The target is Protein ren from Enterobacterales, with this sequence: MSAKTMKGKQAILRYLETHRTFTAKDVATECGMTINCITNNALDLERARKIVRVSKVWRTVTYRLATPEEQDGTARSCTNGIFSGAP

The starting antibody Fv has a heavy chain (HC) and a light chain (LC), each numbered sequentially: VH: EVKLQQSGAELARPGTSVKLSCKASGYTSTSYYIQWIKQRPGQGLEWIGAVNLNDGDTRFSQKFKGKATLTADKSSSTAYMQLSSLSSEDSAVYFCARRQHSKKTQPGKLMFYWGQGTSVTVSA VL: DIVMTQSQKFMSTSIGDRVSITCKASQNEFALFAWYQQKPGQSPKLLIYSSNNDQTGVPDRFIGSESGTDFTLTISNMQSEDLADYFCQQRDLGVWAFGAGTKLELK

Predicted starting complex, target first:
Amino acid sequence: MSAKTMKGKQAILRYLETHRTFTAKDVATECGMTINCITNNALDLERARKIVRVSKVWRTVTYRLATPEEQDGTARSCTNGIFSGAP
Amino acid sequence: EVKLQQSGAELARPGTSVKLSCKASGYTSTSYYIQWIKQRPGQGLEWIGAVNLNDGDTRFSQKFKGKATLTADKSSSTAYMQLSSLSSEDSAVYFCARRQHSKKTQPGKLMFYWGQGTSVTVSA
Amino acid sequence: DIVMTQSQKFMSTSIGDRVSITCKASQNEFALFAWYQQKPGQSPKLLIYSSNNDQTGVPDRFIGSESGTDFTLTISNMQSEDLADYFCQQRDLGVWAFGAGTKLELK
Repeated sequence: MSAKTMKGKQAILRYLETHRTFTAKDVATECGMTINCITNNALDLERARKIVRVSKVWRTVTYRLATPEEQDGTARSCTNGIFSGAP
Repeated sequence: EVKLQQSGAELARPGTSVKLSCKASGYTSTSYYIQWIKQRPGQGLEWIGAVNLNDGDTRFSQKFKGKATLTADKSSSTAYMQLSSLSSEDSAVYFCARRQHSKKTQPGKLMFYWGQGTSVTVSA
Repeated sequence: DIVMTQSQKFMSTSIGDRVSITCKASQNEFALFAWYQQKPGQSPKLLIYSSNNDQTGVPDRFIGSESGTDFTLTISNMQSEDLADYFCQQRDLGVWAFGAGTKLELK
């Protein structure tokens, strides 16, 4: 895995050490990376079952850490929470 | 600057429980996790778990599930850890820790505030 | 749980020497890595994170490096104030693990 790709994923995971959820803008702002870079890394982490979507409002997706069960694929709930956008 | 003030030393008998506290003071957000770390005398650090001060979300080391219960009081910015069914292996210093806020001028910098530690002694 | 192995419990060194402390992690795919220093009676102090060698407030002689699941803390030109316990740490999806520690001692 390239150092640049690893930095983007690490930035997301570091942000989630102190925040329950994130958007790509939140992490991009804190780490000084582009929103597109964080978005692509978030998609990779989601594909790997490390994060799950909490909501999508307009173009903004909010993520949280996956539970151990979501990481294992035993509770593939597609964010079994509400999929509605918050106002 | 954030300070983490931990409760005082505990002396307990085997089979009982103790409840430790870690109060965050200074200007801070409650959105952060408070980490709990065990250190036996002359030994290394063991991570116990973490609790989010804002919503009470918890994370645990598998070793400490069933031993430790983590709770939070948002209004007082205080995290609690209860240790149950105490044995001599629970005699240790217990630290709480919290990540420092990243500043715009120092993005990506990782710092932790640490409490002073609470000594727990379990003796028959 | 994550397992962090520091195979050397003690290391003897001399002032001015270059010393390397090693740590092996059981997992590495999305993990965040760090090195901590702890002196007697003190709380741990973060030295290096994610193999980043540019940490404010940490002398330039402390260098972290990684290869796969192997992590190394190198202290060039060792000083008396560097005599301490050193712990590696991994954080993976909010789960932490520490190595057992390596005590750095004078010969």

All structures and binding effects here are predicted by computation, not measured in experiments.

What does LC Ser50→Thr do to the starting design? Predicted binding is about the same. This CDR-L2 serine only grazes target Gln10 and Arg14, and threonine does likewise, so its extra methyl group seems to find little to do in this pose. The starting design remains the running best.

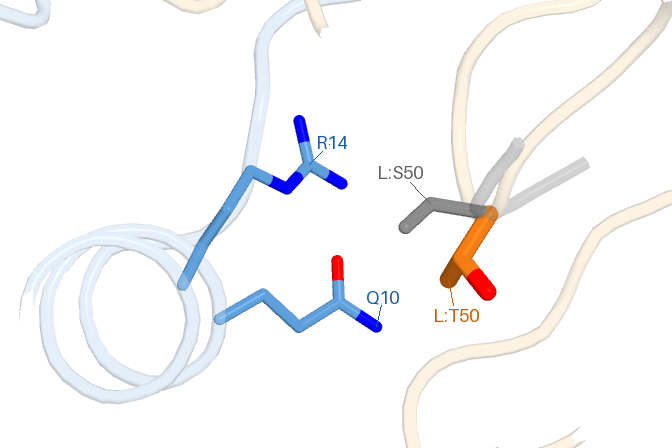
LC Ser50→Thr is shown with target Gln10 and Arg14, with the old side chain in gray, the new one in orange and target residues in blue. These views use one predicted model apiece and draw its polar contacts as dashes; the text goes by what most predictions agree on, which may be fewer bonds.

How does LC Gly94→Phe, in CDR-L3, fare? The variant is a poorer predicted binder and is set aside. Glycine brushes target Leu65, whereas the phenylalanine variant cannot be placed reliably on the target. Glycine allows tight turns and takes almost no room, and the loop may depend on either property.

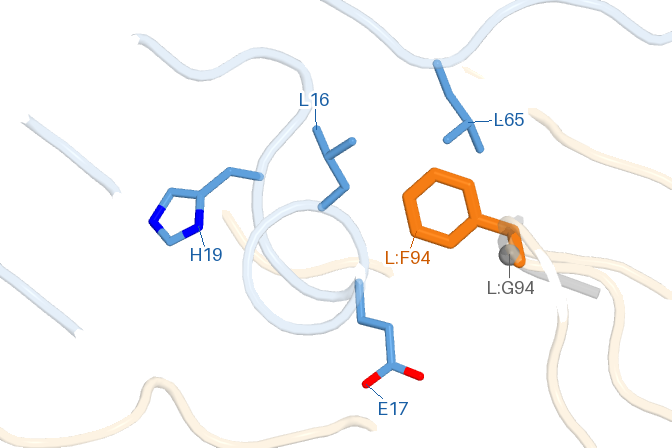
LC Gly94→Phe is shown with target Leu16, Glu17, His19 and Leu65.

What follows when HC Tyr33→Phe removes a hydroxyl from CDR-H1? Predicted binding is stronger, and this design becomes the running best. Tyrosine lightly touches target Leu16, Glu17 and Arg20, while phenylalanine has no consistent contact.

The pose shifts, however. HC Arg99 trades its salt bridge with target Glu30 for one with Glu17, and LC Asp92 gains a salt bridge to target Lys50. Meanwhile, HC Tyr32 stops resting on target Thr18, and HC Asp57 on target Arg20. The benefit probably comes from this rearrangement, a reminder that an edit can act well beyond its own neighbors.

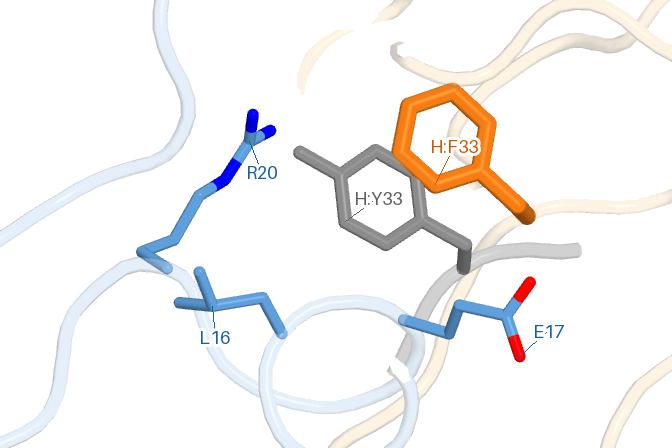
HC Tyr33→Phe is shown with target Leu16, Glu17 and Arg20.

With HC Phe33 carried forward, what is the effect of LC Leu93→Ile? Predicted binding is far weaker, and leucine stays. In CDR-L3 it lies against target Lys50 and Gln71, but with isoleucine no dependable pose emerges. The two side chains are the same size, which suggests that shape matters here: isoleucine branches closer to the backbone.

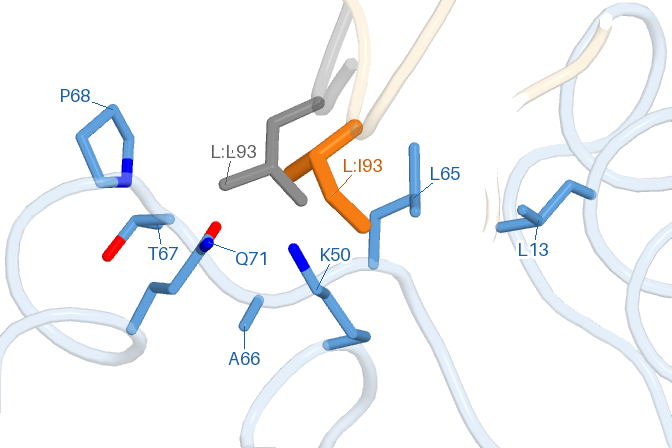
LC Leu93→Ile is shown with target residues including Leu13, Lys50, Leu65 and Gln71.

What happens with LC Val95→Arg in the same loop? The calculation strongly disfavors it, so the running best is unchanged. Valine has no lasting contact with the target, and the arginine variant's placement is uncertain, so contacts do not explain the loss. A long, charged side chain might disturb how the loop sits.

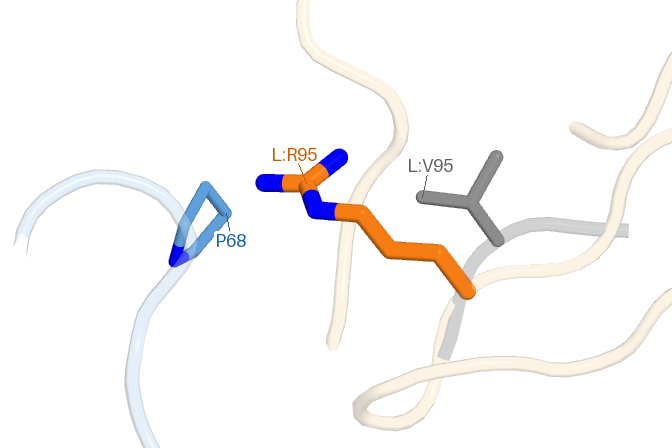
LC Val95→Arg is shown with target Pro68.

How does CDR-H3 respond to HC His101→Tyr? The result is a much poorer predicted binder, and the edit is dropped. Histidine skims target Thr18 and His19, while the tyrosine variant has no well-defined binding position. The longer ring may not fit this close to the target, though the original contacts are too light to settle the question.

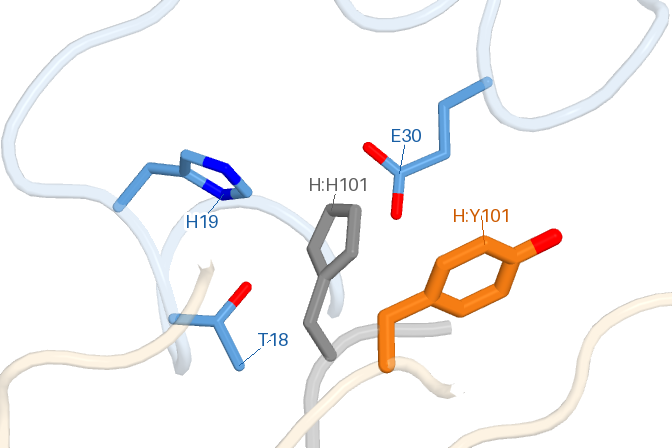
HC His101→Tyr is shown with target Thr18, His19 and Glu30.

And what of its neighbor, HC Ser102→Tyr? Predicted binding is much weaker, so serine is retained. Its hydroxyl forms a hydrogen bond to target Glu30, and the variant yields no trustworthy pose. Tyrosine also carries a hydroxyl, but holds it much farther from the backbone, probably too far out to make the same bond.

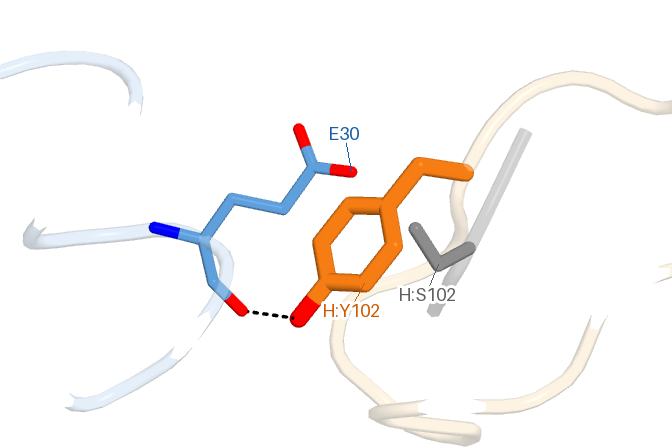
HC Ser102→Tyr is shown with target Glu30.

What does LC Leu32→Trp bring to CDR-L1? It is heavily disfavored by the calculation and is not kept. Leucine nestles against target Gln10, Leu13, Arg14 and Glu17, along one face of a helix. With tryptophan, the complex cannot be modelled with confidence. A likely reading is that leucine already fills the space and a double ring crowds it.

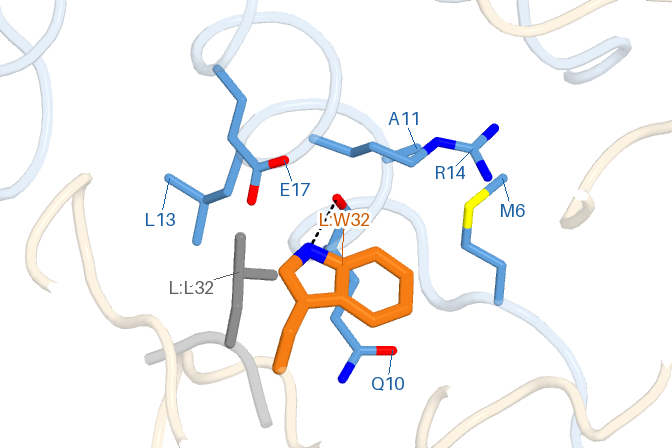
LC Leu32→Trp is shown with target residues including Gln10, Leu13, Arg14 and Glu17.

Where does HC Ser31→His, in CDR-H1, lead? It gives a far poorer predicted binder, and the running best stands. Serine makes only glancing contact with target Thr18, and the histidine variant finds no reliable orientation. So slight a contact offers no clear explanation for so large a loss.

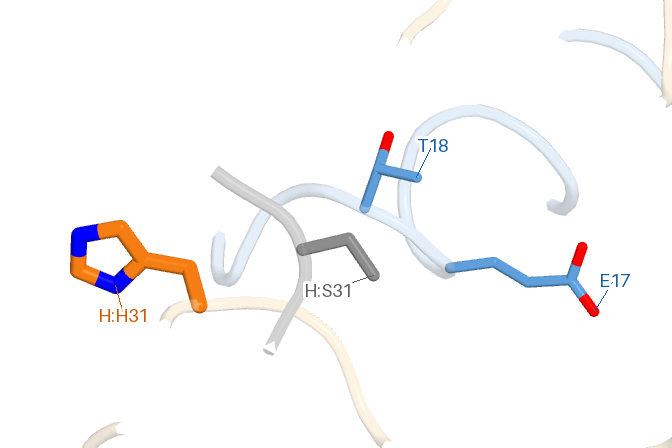
HC Ser31→His is shown with target Glu17 and Thr18, with the variant laid onto the earlier design's pose.

What if HC Phe33→Leu replaces the ring with a branched chain? Predicted binding is far weaker, so phenylalanine remains. It has no steady hold on the target, yet with leucine the whole pose becomes uncertain. Since phenylalanine also outperforms tyrosine, an aromatic ring without a hydroxyl may be what best supports the surrounding loops.

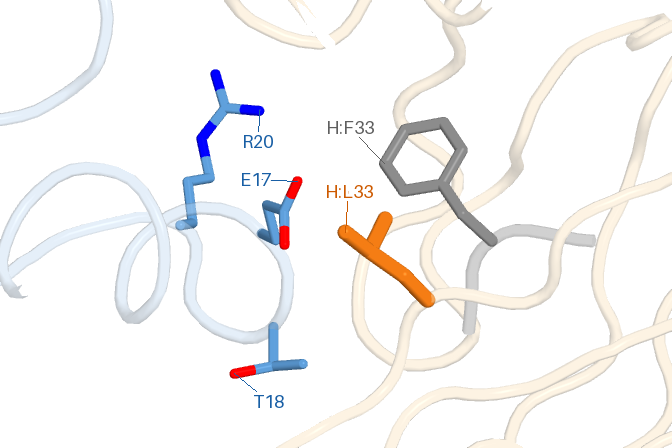
HC Phe33→Leu is shown with target Glu17, Thr18 and Arg20.

How does LC Phe30→Met, in CDR-L1, compare with the running best? It is a poorer predicted binder and is discarded. Phenylalanine sits against target Lys9, Leu45, Ala48 and Lys50, of which methionine keeps only Lys9. The pose moves, returning HC Tyr32 to target Thr18 but bringing HC Arg99 near the like charge of target Arg14. A broad, flat ring appears to cover this patch of nonpolar side chains and lysine stems better than a thin, flexible chain does.

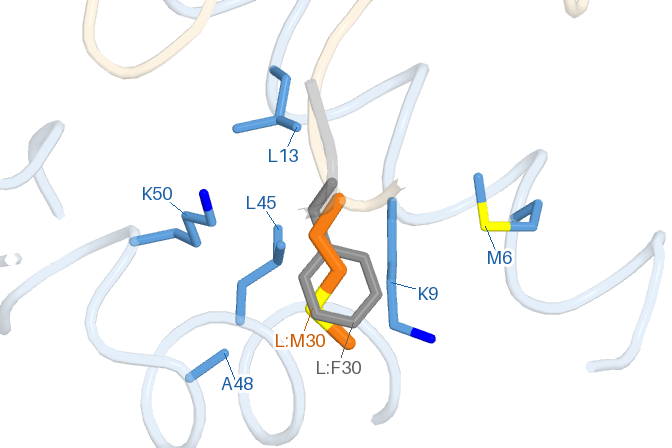
LC Phe30→Met is shown with target residues including Lys9, Leu45, Ala48 and Lys50.

What comes of HC Gly108→Lys in CDR-H3? The calculation disfavors it, and glycine stays. Glycine lies just within reach of target Arg14, Glu30 and Cys31, while lysine merely brushes Arg14. In the altered pose, HC Tyr32 meets target Thr18, but HC Ser102 loses its hydrogen bond to target Glu30 and HC Arg99 approaches target Arg14. The lost bond and the crowding of positive charges plausibly outweigh the new packing.

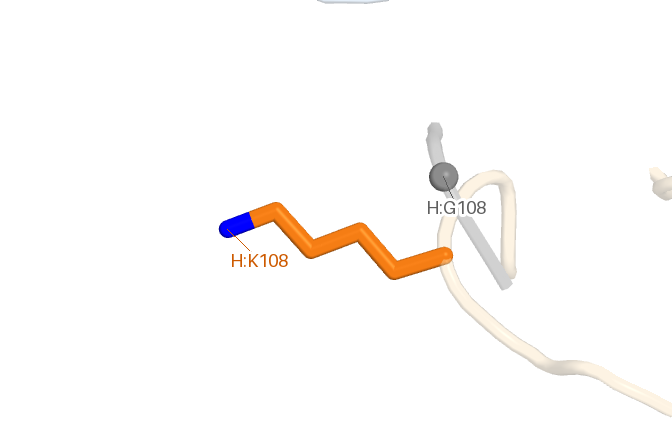
HC Gly108→Lys is shown with the old binder laid onto the new pose, and no target residue is close enough to be drawn.

What does LC Ser50→Thr do now that HC Phe33 is present? Predicted binding is weaker, and the edit is left behind. Serine grazes target Gln10, whereas threonine presses against it. The pose adjusts, adding a hydrogen bond from HC His101 to target His19 but breaking the salt bridge between LC Asp92 and target Lys50. The starting design has no such bridge to lose, which may be why the same edit is neutral in the first step.

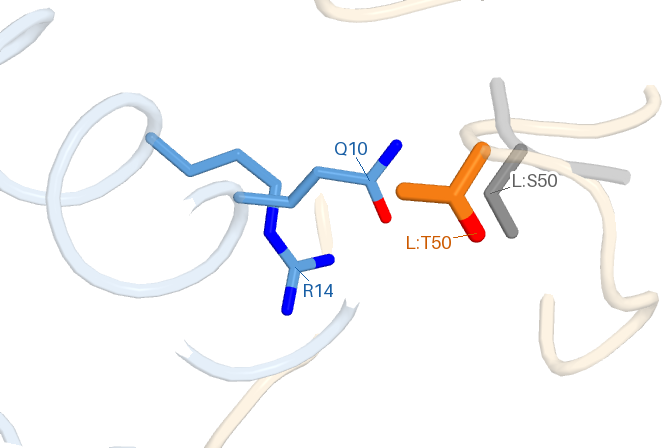
LC Ser50→Thr is shown with target Gln10 and Arg14.

How does HC Ser31→Tyr turn out? The variant is a better predicted binder and becomes the running best. Where serine hardly reaches target Thr18, tyrosine lies across Thr18, His19 and Arg20, at the end of a helix and the loop beyond it. Elsewhere, LC Phe30 gains contact with target Met1, and LC Arg91 loses its packing against target Glu17. Given the earlier result with histidine, the gain seems to need tyrosine's particular reach and surface, and not simply a ring.

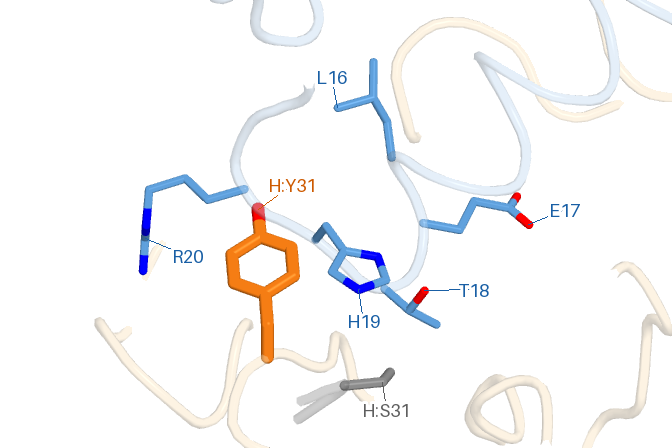
HC Ser31→Tyr is shown with target Leu16, Glu17, Thr18, His19 and Arg20.

With HC Tyr31 also in place, how does LC Leu93→Ile fare? Predicted binding is again far weaker, and leucine is kept. Here leucine fits against target Lys50, Leu65, Ala66, Pro68 and Gln71, while isoleucine meets Leu13, Leu16 and Leu65. HC Arg99 gains packing against target Arg14, but LC Phe30 loses target Met1 and Met6. A large loss in both backgrounds supports the inference that this site selects for leucine's shape, and that other hydrophobic contacts do not compensate.

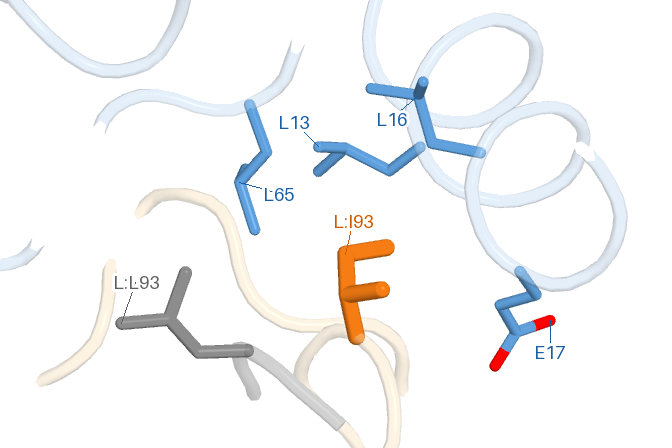
LC Leu93→Ile is shown with target Leu13, Leu16, Glu17 and Leu65, with the old binder laid onto the new pose.

What is the result of HC Asp57→Tyr in CDR-H2? It is disfavored by the calculation, so aspartate remains. Aspartate has no persistent target contact at this step. Tyrosine leans on target Arg20, and the pose shifts so that HC Phe33 meets target Thr18, His19 and Arg20. In exchange, HC Tyr31 loses target Arg20, and HC Arg99 loses both its salt bridge to target Glu17 and its hydrogen bond to the backbone of target Arg14. The added packing appears to be worth less than the interactions it displaces.

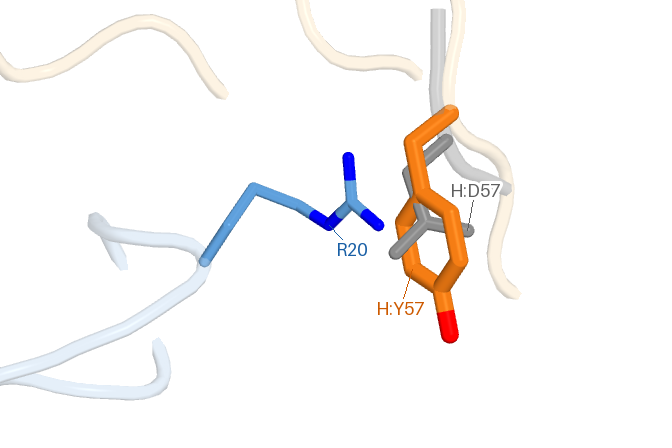
HC Asp57→Tyr is shown with target Arg20, with the old binder laid onto the new pose.

What happens when LC Glu29→Asp shortens an acidic side chain in CDR-L1? Predicted binding is stronger, and the edit joins the running best. Glutamate engages target Lys50 through a backbone hydrogen bond. Aspartate keeps that bond, rests against the lysine and forms a salt bridge with it. The charge is unchanged, so the benefit probably lies in where the shorter chain places its carboxylate.

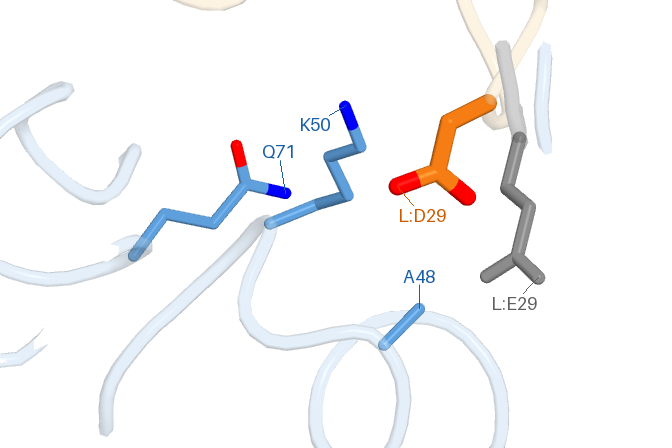
LC Glu29→Asp is shown with target Ala48, Lys50 and Gln71.

The best design overall carries HC Ser31→Tyr + HC Tyr33→Phe + LC Glu29→Asp. It is a far better predicted binder than the start, although confidence in its modelled interface is only moderate. Its sequence is: VH: EVKLQQSGAELARPGTSVKLSCKASGYTSTYYFIQWIKQRPGQGLEWIGAVNLNDGDTRFSQKFKGKATLTADKSSSTAYMQLSSLSSEDSAVYFCARRQHSKKTQPGKLMFYWGQGTSVTVSA VL: DIVMTQSQKFMSTSIGDRVSITCKASQNDFALFAWYQQKPGQSPKLLIYSSNNDQTGVPDRFIGSESGTDFTLTISNMQSEDLADYFCQQRDLGVWAFGAGTKLELK

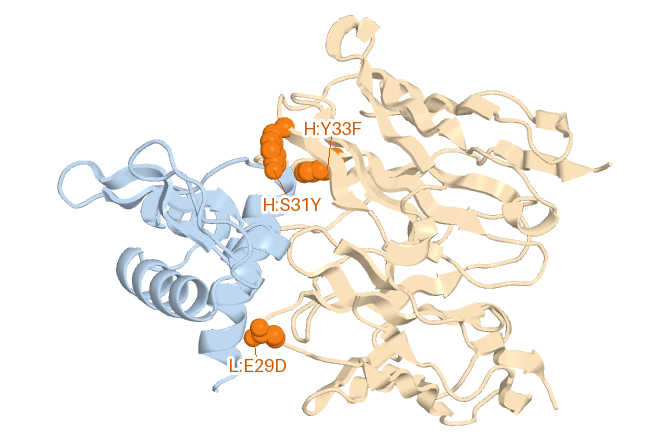
The whole final complex is shown with the target in pale blue, the binder in pale orange and the side chains that differ from the start as orange spheres.

On the light chain, the predictions favor acidic and nonpolar side chains gathered around target Lys50. LC Asp29 and Asp92 pair with its charge, while LC Phe30 and Leu93 lie against it. LC position 30 prefers the aromatic ring, which also covers target Met1, Met6, Lys9, Leu45 and Ala48. LC position 93 prefers leucine's shape against target Leu65, Ala66, Pro68 and Gln71. Along the target helix, LC Leu32 fits against Gln10, Leu13 and Arg14, LC Tyr49 rests on Arg14, and LC Arg91 supplies a positive partner for Glu17.

On the heavy chain, the predictions favor tyrosine at position 31, spanning target Thr18 to Arg20, and phenylalanine at position 33, which seems to act indirectly. HC Arg99 pairs with target Glu17, HC Asp55 with target Arg20, and the small HC Ser102 offers its hydroxyl to target Glu30. HC His101 adds packing against target Thr18 and His19, and HC Leu110 against target Arg14.

The calculations argue against the larger side chains tried at LC positions 32, 50, 94 and 95 and HC positions 57, 101, 102 and 108. They also disfavor histidine at HC position 31, isoleucine at LC position 93, and giving up the ring of LC Phe30 or HC Phe33. Added packing is favored here when it leaves the salt bridges to target Glu17 and Lys50 intact, as with HC Tyr31, and disfavored when it costs either of them.